# Shaping a nanobody against an ABM domain

The starting design is a nanobody modelled against the helices and strands of an ABM domain-containing protein from Actinomycetes. All structures and binding effects here come from computation, and none has been measured.

Target sequence: MAEEIIVSGWMDYEPGDRHTMLAALVELGRRTREEEPGCLDYAMTADPTDERRIRVYEHWTSRQALDEHFATPHIKDFRTAVAGLTRVRVSLTAHTVAASHPMR

Starting nanobody: QLQLVESGGGLVQAGGSMRLSCAASGTIIGYTRGWHRQAPGKQRELVARILGGGTSYDDSVKGRFTISRDNTKNTVYLQMNSLKVEDTAVYYCAAENELLRVFGFDGDYWGQGTQVTVSS

Predicted structure:
């Protein structure tokens, strides 16, 4: 009954701030994948073609799982760690998954 | 381009009840939903918030107001019981985009407000 959610897109930061953001995202991602049973995947990676850009992919078992993610201690810790960074642009979309079929 | 539309406000006598509704124009995922109010001559203040299964309330409304939501209708509600004259205010619904806020970006939306007047 619960529909899976995929979050995808990108975020731009000034290049030095991108490095700092990516470092903080390593720990956030580790805690998210290890501690949240509703997290099916959580990946934040540097875009090799744009030094400001982080590519975002998240996969959640349900809307509720994603909502609970925002209340976790590791999100609070992450917010503190990155509070001073310079944001440039963002494009993030949440998709409600209608169907999924493994391709291998 | 999320739009929020409040409804249900109006005039009510002290001790009465009123239910406010806030419908979002599209699917809302990853938003903290809430109600704020602004009385004449005062700053806007938080009344109630809901995220996931968790709720929080301003001390002045605890036990009298209840926030709830219906995700299938993208709507949140504020049930206001035992109303007092000091509850008179314009009530605004809000949707705070947690995906954007976590990464440091703005993404909050506000309704236009609905007047609640409590007469003695």
């Amino acid at each position: 009954m619960a529909e899976e959610i995929i979050v995808s897109g990108w975020m731009d930061y000034e290049p030095g701030d991108r490095h700092t953001m990516l470092a903080a995202l390593v720990e956030l991602g580790r805690r998210t994948r290890e501690e949240e049973p509703g997290c099916l995947d959580y990946a934040m990676t540097a875009d090799p073609t744009d030094e400001r850009r982080i590519r975002v992919y998240e996969h959640w078992t349900s809307r509720q799982a994603l909502d609970e993610h925002f209340a976790t201690p590791h999100i609070k810790d992450f917010r503190t760690a990155v509070a001073g960074l310079t944001r440039v642009r963002v494009s993030l979309t949440a998709h409600t998954v209608a169907a999924s079929h493994p391709m291998r | 381009q999320l739009q929020l539309v409040e409804s249900g406000g109006g005039l009510v006598q002290a001790g009465g009840s009123m239910r406010l509704s806030c419908a979002a124009s599209g699917t809302i995922i990853g938003y903290t939903r809430g109600w704020h109010r602004q009385a004449p001559g005062k700053q806007r203040e938080l009344v109630a918030r809901i995220l996931g299964g968790g709720t929080s309330y301003d001390d002045s409304v605890k036990g009298r107001f209840t926030i709830s939501r219906d995700n299938t209708k993208n709507t949140v509600y504020l049930q206001m019981n035992s109303l007092k004259v000091e509850d008179t205010a314009v009530y605004y619904c809000a949707a705070e985009n947690e995906l954007l806020r976590v990464f440091g970006f703005d993404g909050d939306y506000w309704g236009q407000g609905t007047q609640v007047t409590v007469s003695s």

Numbering runs sequentially along each chain, without an antibody scheme. The binder's CDR1 loop forms backbone hydrogen bonds with target Arg63 and Asp67, while Leu51 in CDR2 rests against target Asp67 and Phe70.

In CDR3, Glu98 makes a salt bridge with target Arg79, and Leu99 meets target Val7 and Phe70. Binder Phe103 sits among target Met11, Met44, Phe78 and Leu92. Binder Phe105 lies across target Met11, Tyr13, Arg87, Arg89 and Val90.

Each round edits the parent sequence, meaning the best design so far, and is compared with it.

## Round 1: Positions 30 and 102 to 104

With G30R, V102W, F103V and G104V, predicted binding is far weaker, and the parent stays.

The variant cannot be placed reliably, so only the old contacts offer clues. Binder Gly30 and Gly104 make backbone hydrogen bonds to target Asp67 and Arg87, which added side chains could disturb. Valine would probably also leave much of the hydrophobic site around binder Phe103 empty.

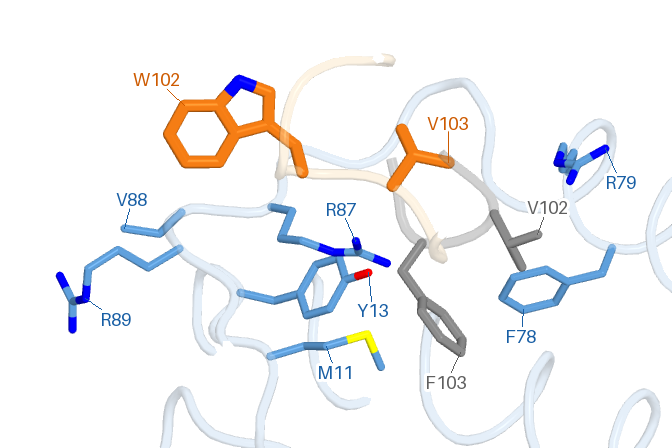
F103V and V102W near target Met11, Tyr13 and Phe78, with old side chains gray, new ones orange and target residues blue. Only one of the repeated predictions is pictured each time, with dashes for its possible hydrogen bonds; the text counts only contacts that most of the models share.

## Round 2: Positions 31, 54 and 105

Y31F, G54S and F105W are predicted to stabilize the complex, and all are carried forward.

Binder Trp105 covers the same target residues as phenylalanine, and its larger ring may suit that patch of aromatic, aliphatic and arginine side chains. Binder Phe31 and Ser54 have no persistent partner, while Leu99 gains contact with target Leu66. No edit can be credited separately.

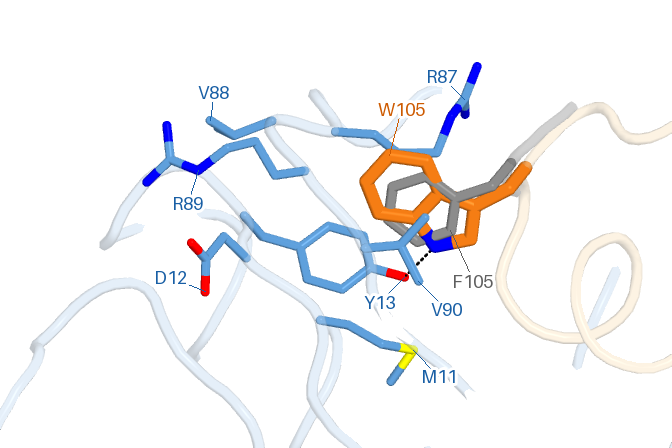
F105W beside target Met11, Tyr13, Arg87, Arg89 and Val90.

## Round 3: Positions 28, 53, 98 and 102

I28T, G53S, E98M and V102A make the nanobody more likely to bind, by the model, giving a new parent sequence.

The hydroxyl of binder Thr28 adds a hydrogen bond to target Arg63, and Ser53 bonds to target Glu68 through side chain and backbone. Binder Met98 trades the salt bridge with target Arg79 for packing against it. The smaller Ala102 keeps target Phe70 but gives up Ile75 and Phe78. The new hydrogen bonds may outweigh these losses.

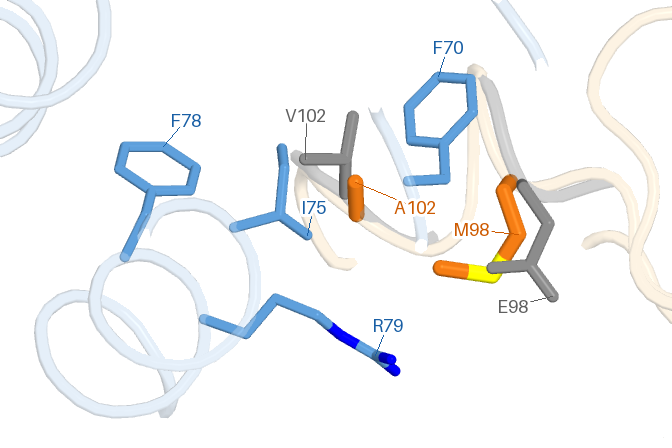
V102A and E98M with target Phe70, Ile75, Phe78 and Arg79.

## Round 4: Positions 54, 101 and 105

S54D, R101F and W105E are predicted to destabilize the complex greatly and are dropped.

Binder Glu105 loses the whole tryptophan patch, including a hydrogen bond to target Tyr13. The nanobody shifts, breaking CDR1's backbone bonds to target Arg63 and Asp67. Binder Phe101 removes a positive charge near target Arg79 but finds no lasting contact, and Asp54 remains peripheral. The missing ring is the likeliest cause.

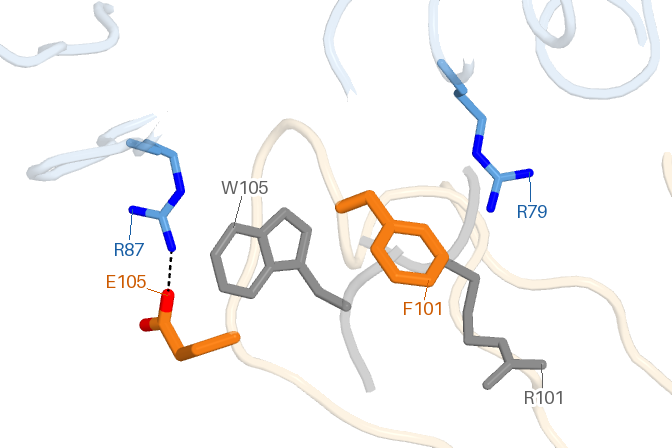
W105E and R101F near target Arg79 and Arg87, with the old binder laid onto the new pose.

## Round 5: Positions 53, 98, 102 and 105

S53G, M98E, A102V and W105F, all returns to starting residues, leave predicted binding about the same. The parent is retained.

The binder gives up its hydrogen bonds to target Glu68 and the tryptophan's bond to target Tyr13. In exchange, Glu98 recovers the salt bridge with target Arg79, and Val102 reaches target Ile75 and Phe78 again. The two sets of interactions appear roughly interchangeable.

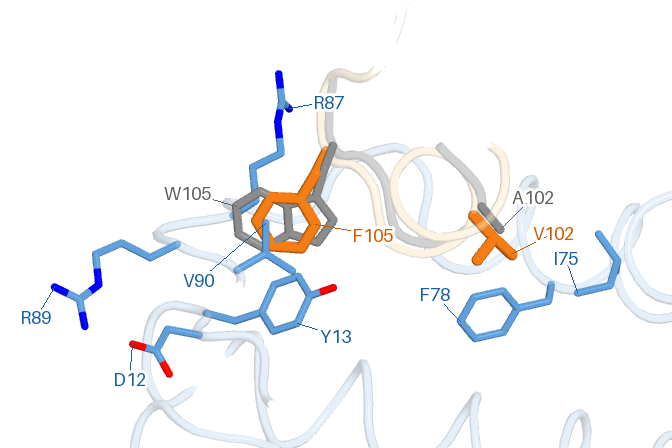
W105F and A102V with target Tyr13, Ile75, Phe78 and Arg87.

## Round 6: Positions 101 and 102

After R101S and A102K, predicted binding is weaker, so neither is kept.

Binder Lys102 forms a salt bridge with target Glu58 and hydrogen bonds to target Tyr42 and His69. However, binder Ser101 only grazes target Arg79, and Ser53 lets go of target Glu68. Stripping water from a lysine may cost more than its new partners repay.

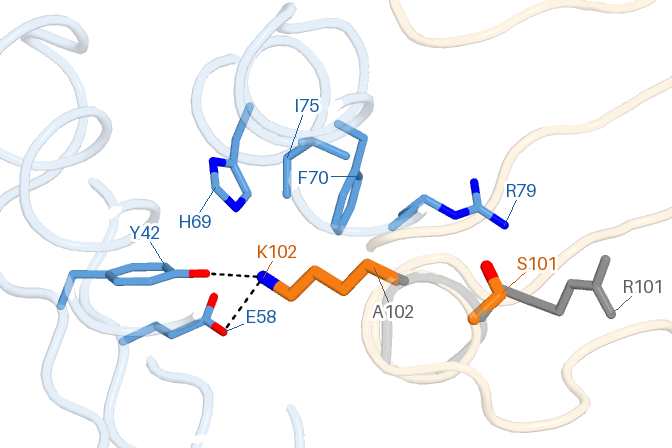
A102K and R101S with target Tyr42, Glu58, His69 and Arg79.

## Round 7: Positions 28, 29, 53 and 104

A variant carrying T28L, I29L, S53G and G104Y is far less likely to bind, by the model, and is set aside.

No trustworthy bound arrangement emerges. The edits remove the hydroxyls that bond to target Arg63 and Glu68. As in round 1, binder Gly104 is replaced, hinting that the loop needs glycine's small size or flexibility.

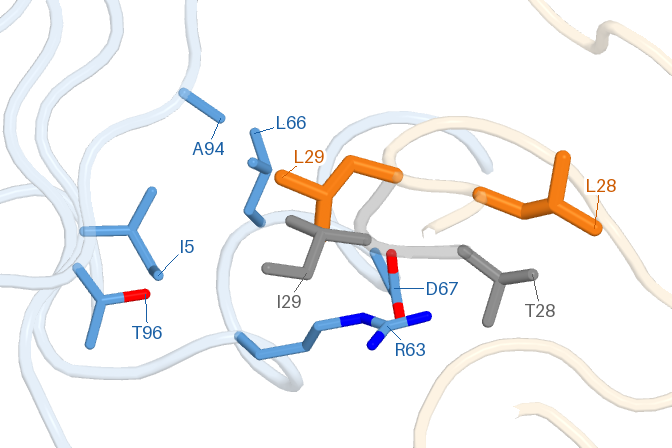
I29L and T28L near target Ile5, Arg63, Leu66 and Asp67.

## Round 8: Positions 29, 54 and 99

I29L, S54Y and L99N give much weaker predicted binding, and the parent stands.

Binder Leu29 adds contacts with target Ile5, Leu66 and Ala94, and Tyr54 settles against target Ala71. Binder Asn99 keeps target Phe70 but loses Val7 and Leu66, while Met98 separates from target Arg79. A polar amide probably fits poorly where leucine covers a nonpolar surface.

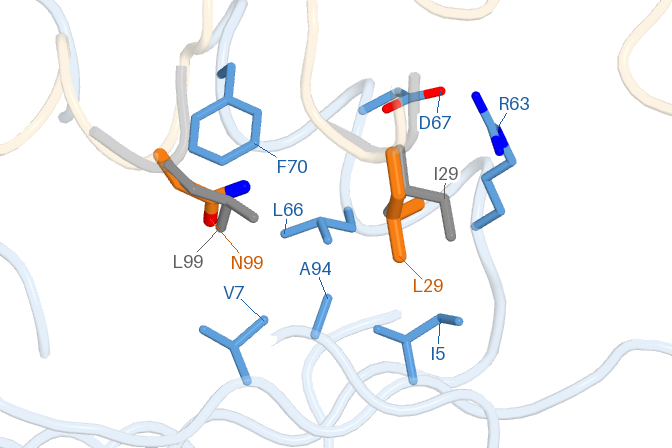
I29L and L99N with target Ile5, Val7, Leu66 and Phe70.

## Round 9: Positions 98 and 103

Together, M98V and F103E are predicted to destabilize the complex, and both are discarded.

The parent's Phe103 nestles among target Met11, Leu25, Met44 and Phe78. Glutamate abandons this site, plausibly because burying a charge there is costly. The nanobody moves, and CDR1 loses backbone bonds to target Arg63 and Asp67. Binder Val98 retains target Phe70 but meets target Arg79 through a backbone hydrogen bond instead of packing.

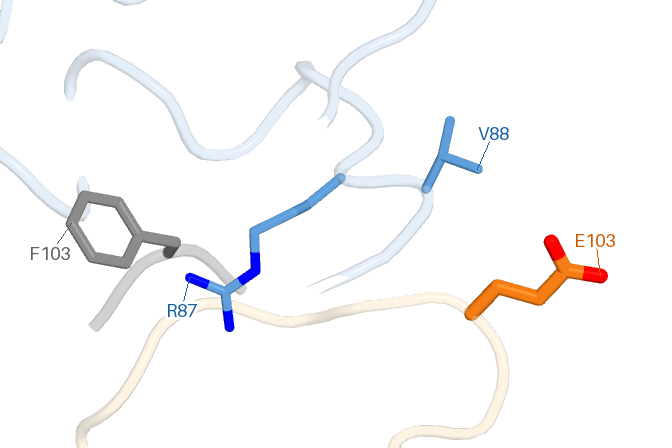
F103E near target Arg87 and Val88, with the old binder superimposed on the new pose.

## Round 10: Positions 51 and 108

With L51I and D108S, predicted binding is stronger, and this variant becomes the parent sequence.

Binder Ile51 keeps target Phe70 and Ala71 while losing Asp67. Binder position 108 has no stable contact with the target before or after. The contacts do not explain the gain.

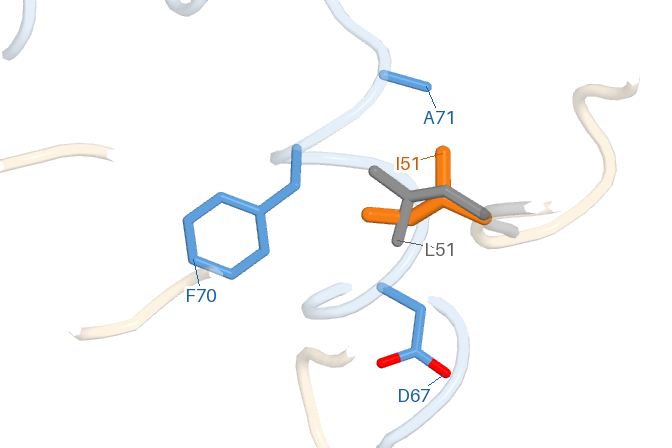
L51I beside target Asp67, Phe70 and Ala71.

## Round 11: Positions 29 and 98

I29L and M98D leave the nanobody much less likely to bind, by the model, and are not adopted.

Binder Leu29 again reaches target Ile5 and Leu66. Binder Asp98 touches target Phe70 but loses Arg79. Since glutamate is tolerated here in round 5, short reach is a more plausible problem than negative charge. Leu29 could also be harmful despite its extra contacts.

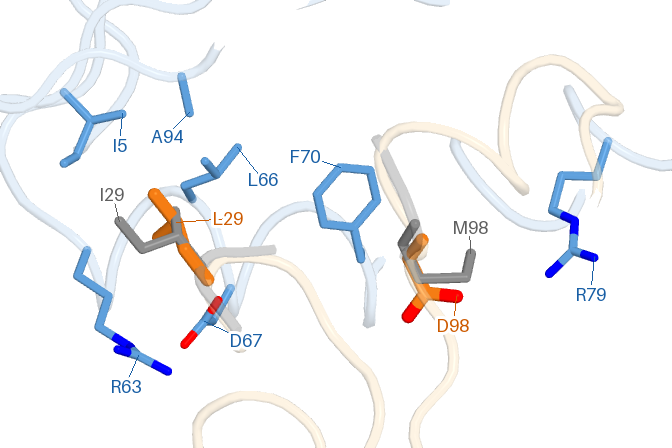
I29L and M98D with target Ile5, Leu66, Phe70 and Arg79.

## Round 12: Positions 52 and 54

G52S and S54A weaken predicted binding, so the parent is unchanged.

Binder Ser52 presses against target Asp67 and Glu68, which glycine only brushes, while Ala54 has no regular partner. Between them, binder Ser53 loses its hydrogen bonds to target Glu68. Even small changes to its neighbours may pull a polar residue out of alignment.

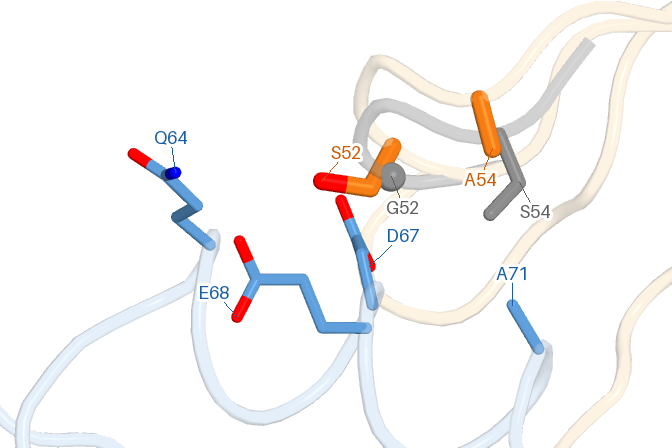
G52S and S54A near target Gln64, Asp67, Glu68 and Ala71.

## Round 13: Positions 54, 98 and 102

S54G, M98L and A102V are predicted to destabilize the complex severely, and none is kept.

Binder Val102 regains target Ile75 and Phe78, but branched Leu98 misses target Arg79. Binder Gly54 gives up only glancing contacts. Elsewhere, binder Gly30 loses its bond to target Asp67, and Ile51 leaves target Ala71. Valine is tolerated in round 5, so the other edits, or the combination, seem more suspect.

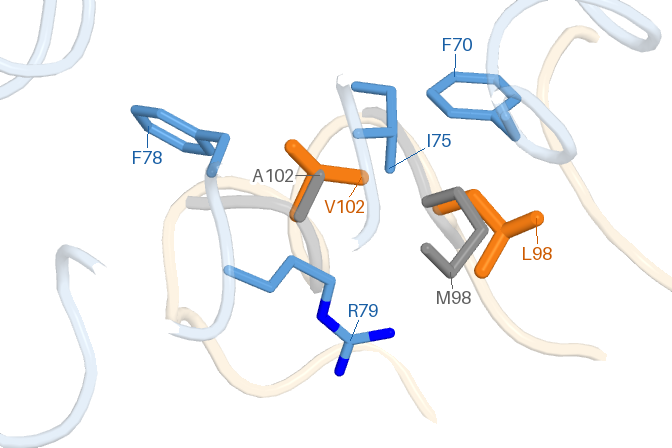
A102V and M98L beside target Phe70, Ile75, Phe78 and Arg79.

## Round 14: Positions 28, 29, 102 and 104

With T28R, I29T, A102I and G104L, the design is far less likely to bind, by the model. The parent remains.

The placement is too uncertain to read new contacts. Binder Arg28 would bring a positive charge toward target Arg63, where threonine offers a hydrogen bond. Replacing binder Gly104 again coincides with an unreliable pose, although CDR1 also changes each time.

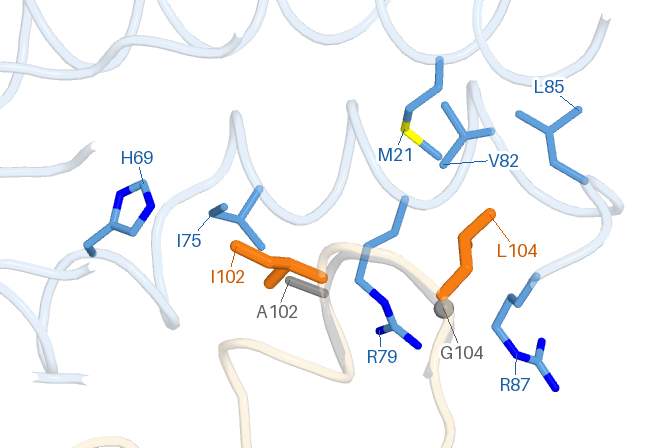
A102I and G104L near target Ile75, Arg79, Leu85 and Arg87.

## Round 15: Positions 53 and 101

For S53F and R101Y, predicted binding is weaker, and the pair is dropped.

Binder Phe53 lies against target Gln64 and Glu68, keeping the backbone bond but lacking serine's hydroxyl. Binder Tyr101 engages target Arg79 by packing and a backbone bond, while Met98 loses that residue. Contacts with target Leu66 and Ala71 also lapse, so the rings may disrupt more than they add.

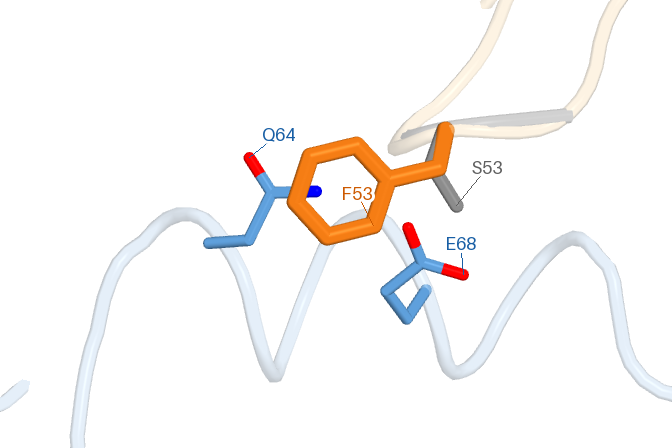
S53F beside target Gln64 and Glu68.

## Round 16: Positions 97, 105 and 107

N97D, W105F and G107K are predicted to destabilize the complex greatly, leaving the parent in place.

Binder Phe105 covers much the same patch as tryptophan, without the bond to target Tyr13. Binder Met98 loses target Arg79, and Leu99 loses target Leu66. Phenylalanine is tolerated in round 5, so the contacts explain little of this large drop. Binder positions 97 and 107 hold no contact before or after, but their edits might reshape CDR3.

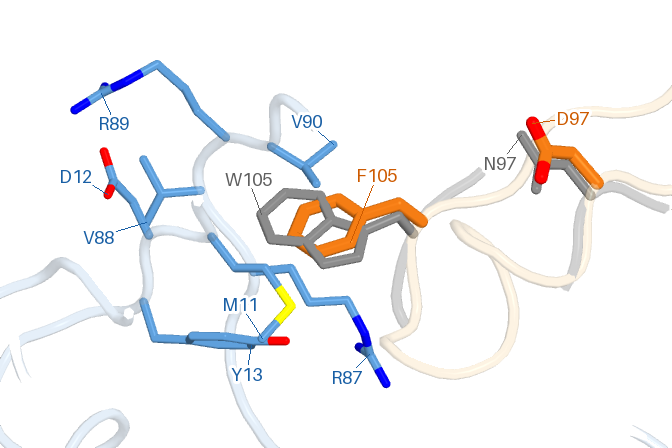
W105F and N97D with target Met11, Tyr13, Arg87 and Val90.

## Round 17: Positions 53, 102 and 105

S53N, A102D and W105D make predicted binding far weaker and are not carried forward.

Binder Asn53 hydrogen bonds to target Gln64 and Glu68, but Asp102 leaves target Phe70, and Asp105 retains none of the tryptophan's contacts. Binder Phe103 also loses target Met11 and its backbone bond to target Tyr13. Small charged groups probably favor water over these largely nonpolar sites.

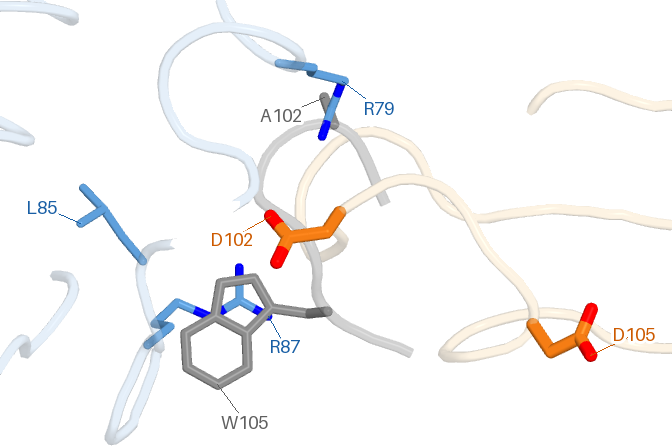
W105D and A102D near target Arg79, Leu85 and Arg87, with the old binder overlaid on the new pose.

## The resulting design

The best design is the one from round 10, with far stronger predicted binding than the start and a confidently modelled interface. It carries I28T, Y31F, L51I, G53S, G54S, E98M, V102A, F105W and D108S.

Final nanobody: QLQLVESGGGLVQAGGSMRLSCAASGTTIGFTRGWHRQAPGKQRELVARIIGSSTSYDDSVKGRFTISRDNTKNTVYLQMNSLKVEDTAVYYCAAENMLLRAFGWDGSYWGQGTQVTVSS

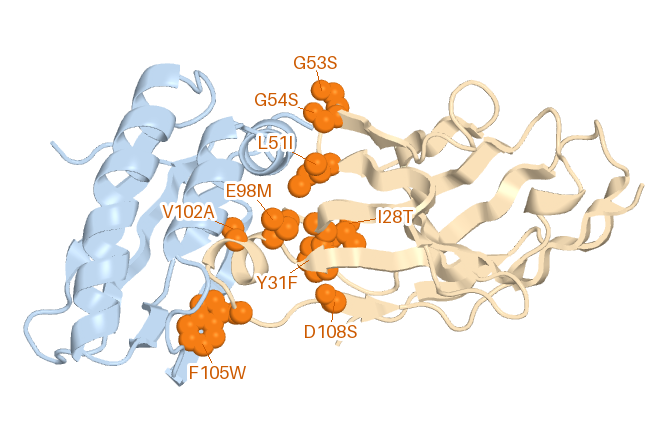
The final complex, with the target pale blue, the binder pale orange and side chains that differ from the start as orange spheres.

## What this target wants

Because edits always come in groups, preferences at single positions are inferences. The predictions favor a hydrophobic CDR3, with Phe103 among target Met11, Leu25, Met44 and Phe78, and tryptophan or phenylalanine at 105 over target Tyr13 and Arg87 to Val90. Around target Phe70, they favor binder Leu99, an aliphatic residue such as Ile51, and alanine or valine at 102. Binder position 98 does best with a side chain that reaches target Arg79, as methionine and glutamate do.

Along the target's charged helix, the predictions favor small hydrogen bonding partners: binder Thr28 for target Arg63, the Gly30 backbone for target Asp67 and, less essentially, Ser53 for target Glu68.

They argue against charges at binder positions 102, 103 and 105, a polar residue at 99, and replacing Gly104 or Ile29. Extra contacts alone are a poor guide, since several variants gain them while predicted binding weakens.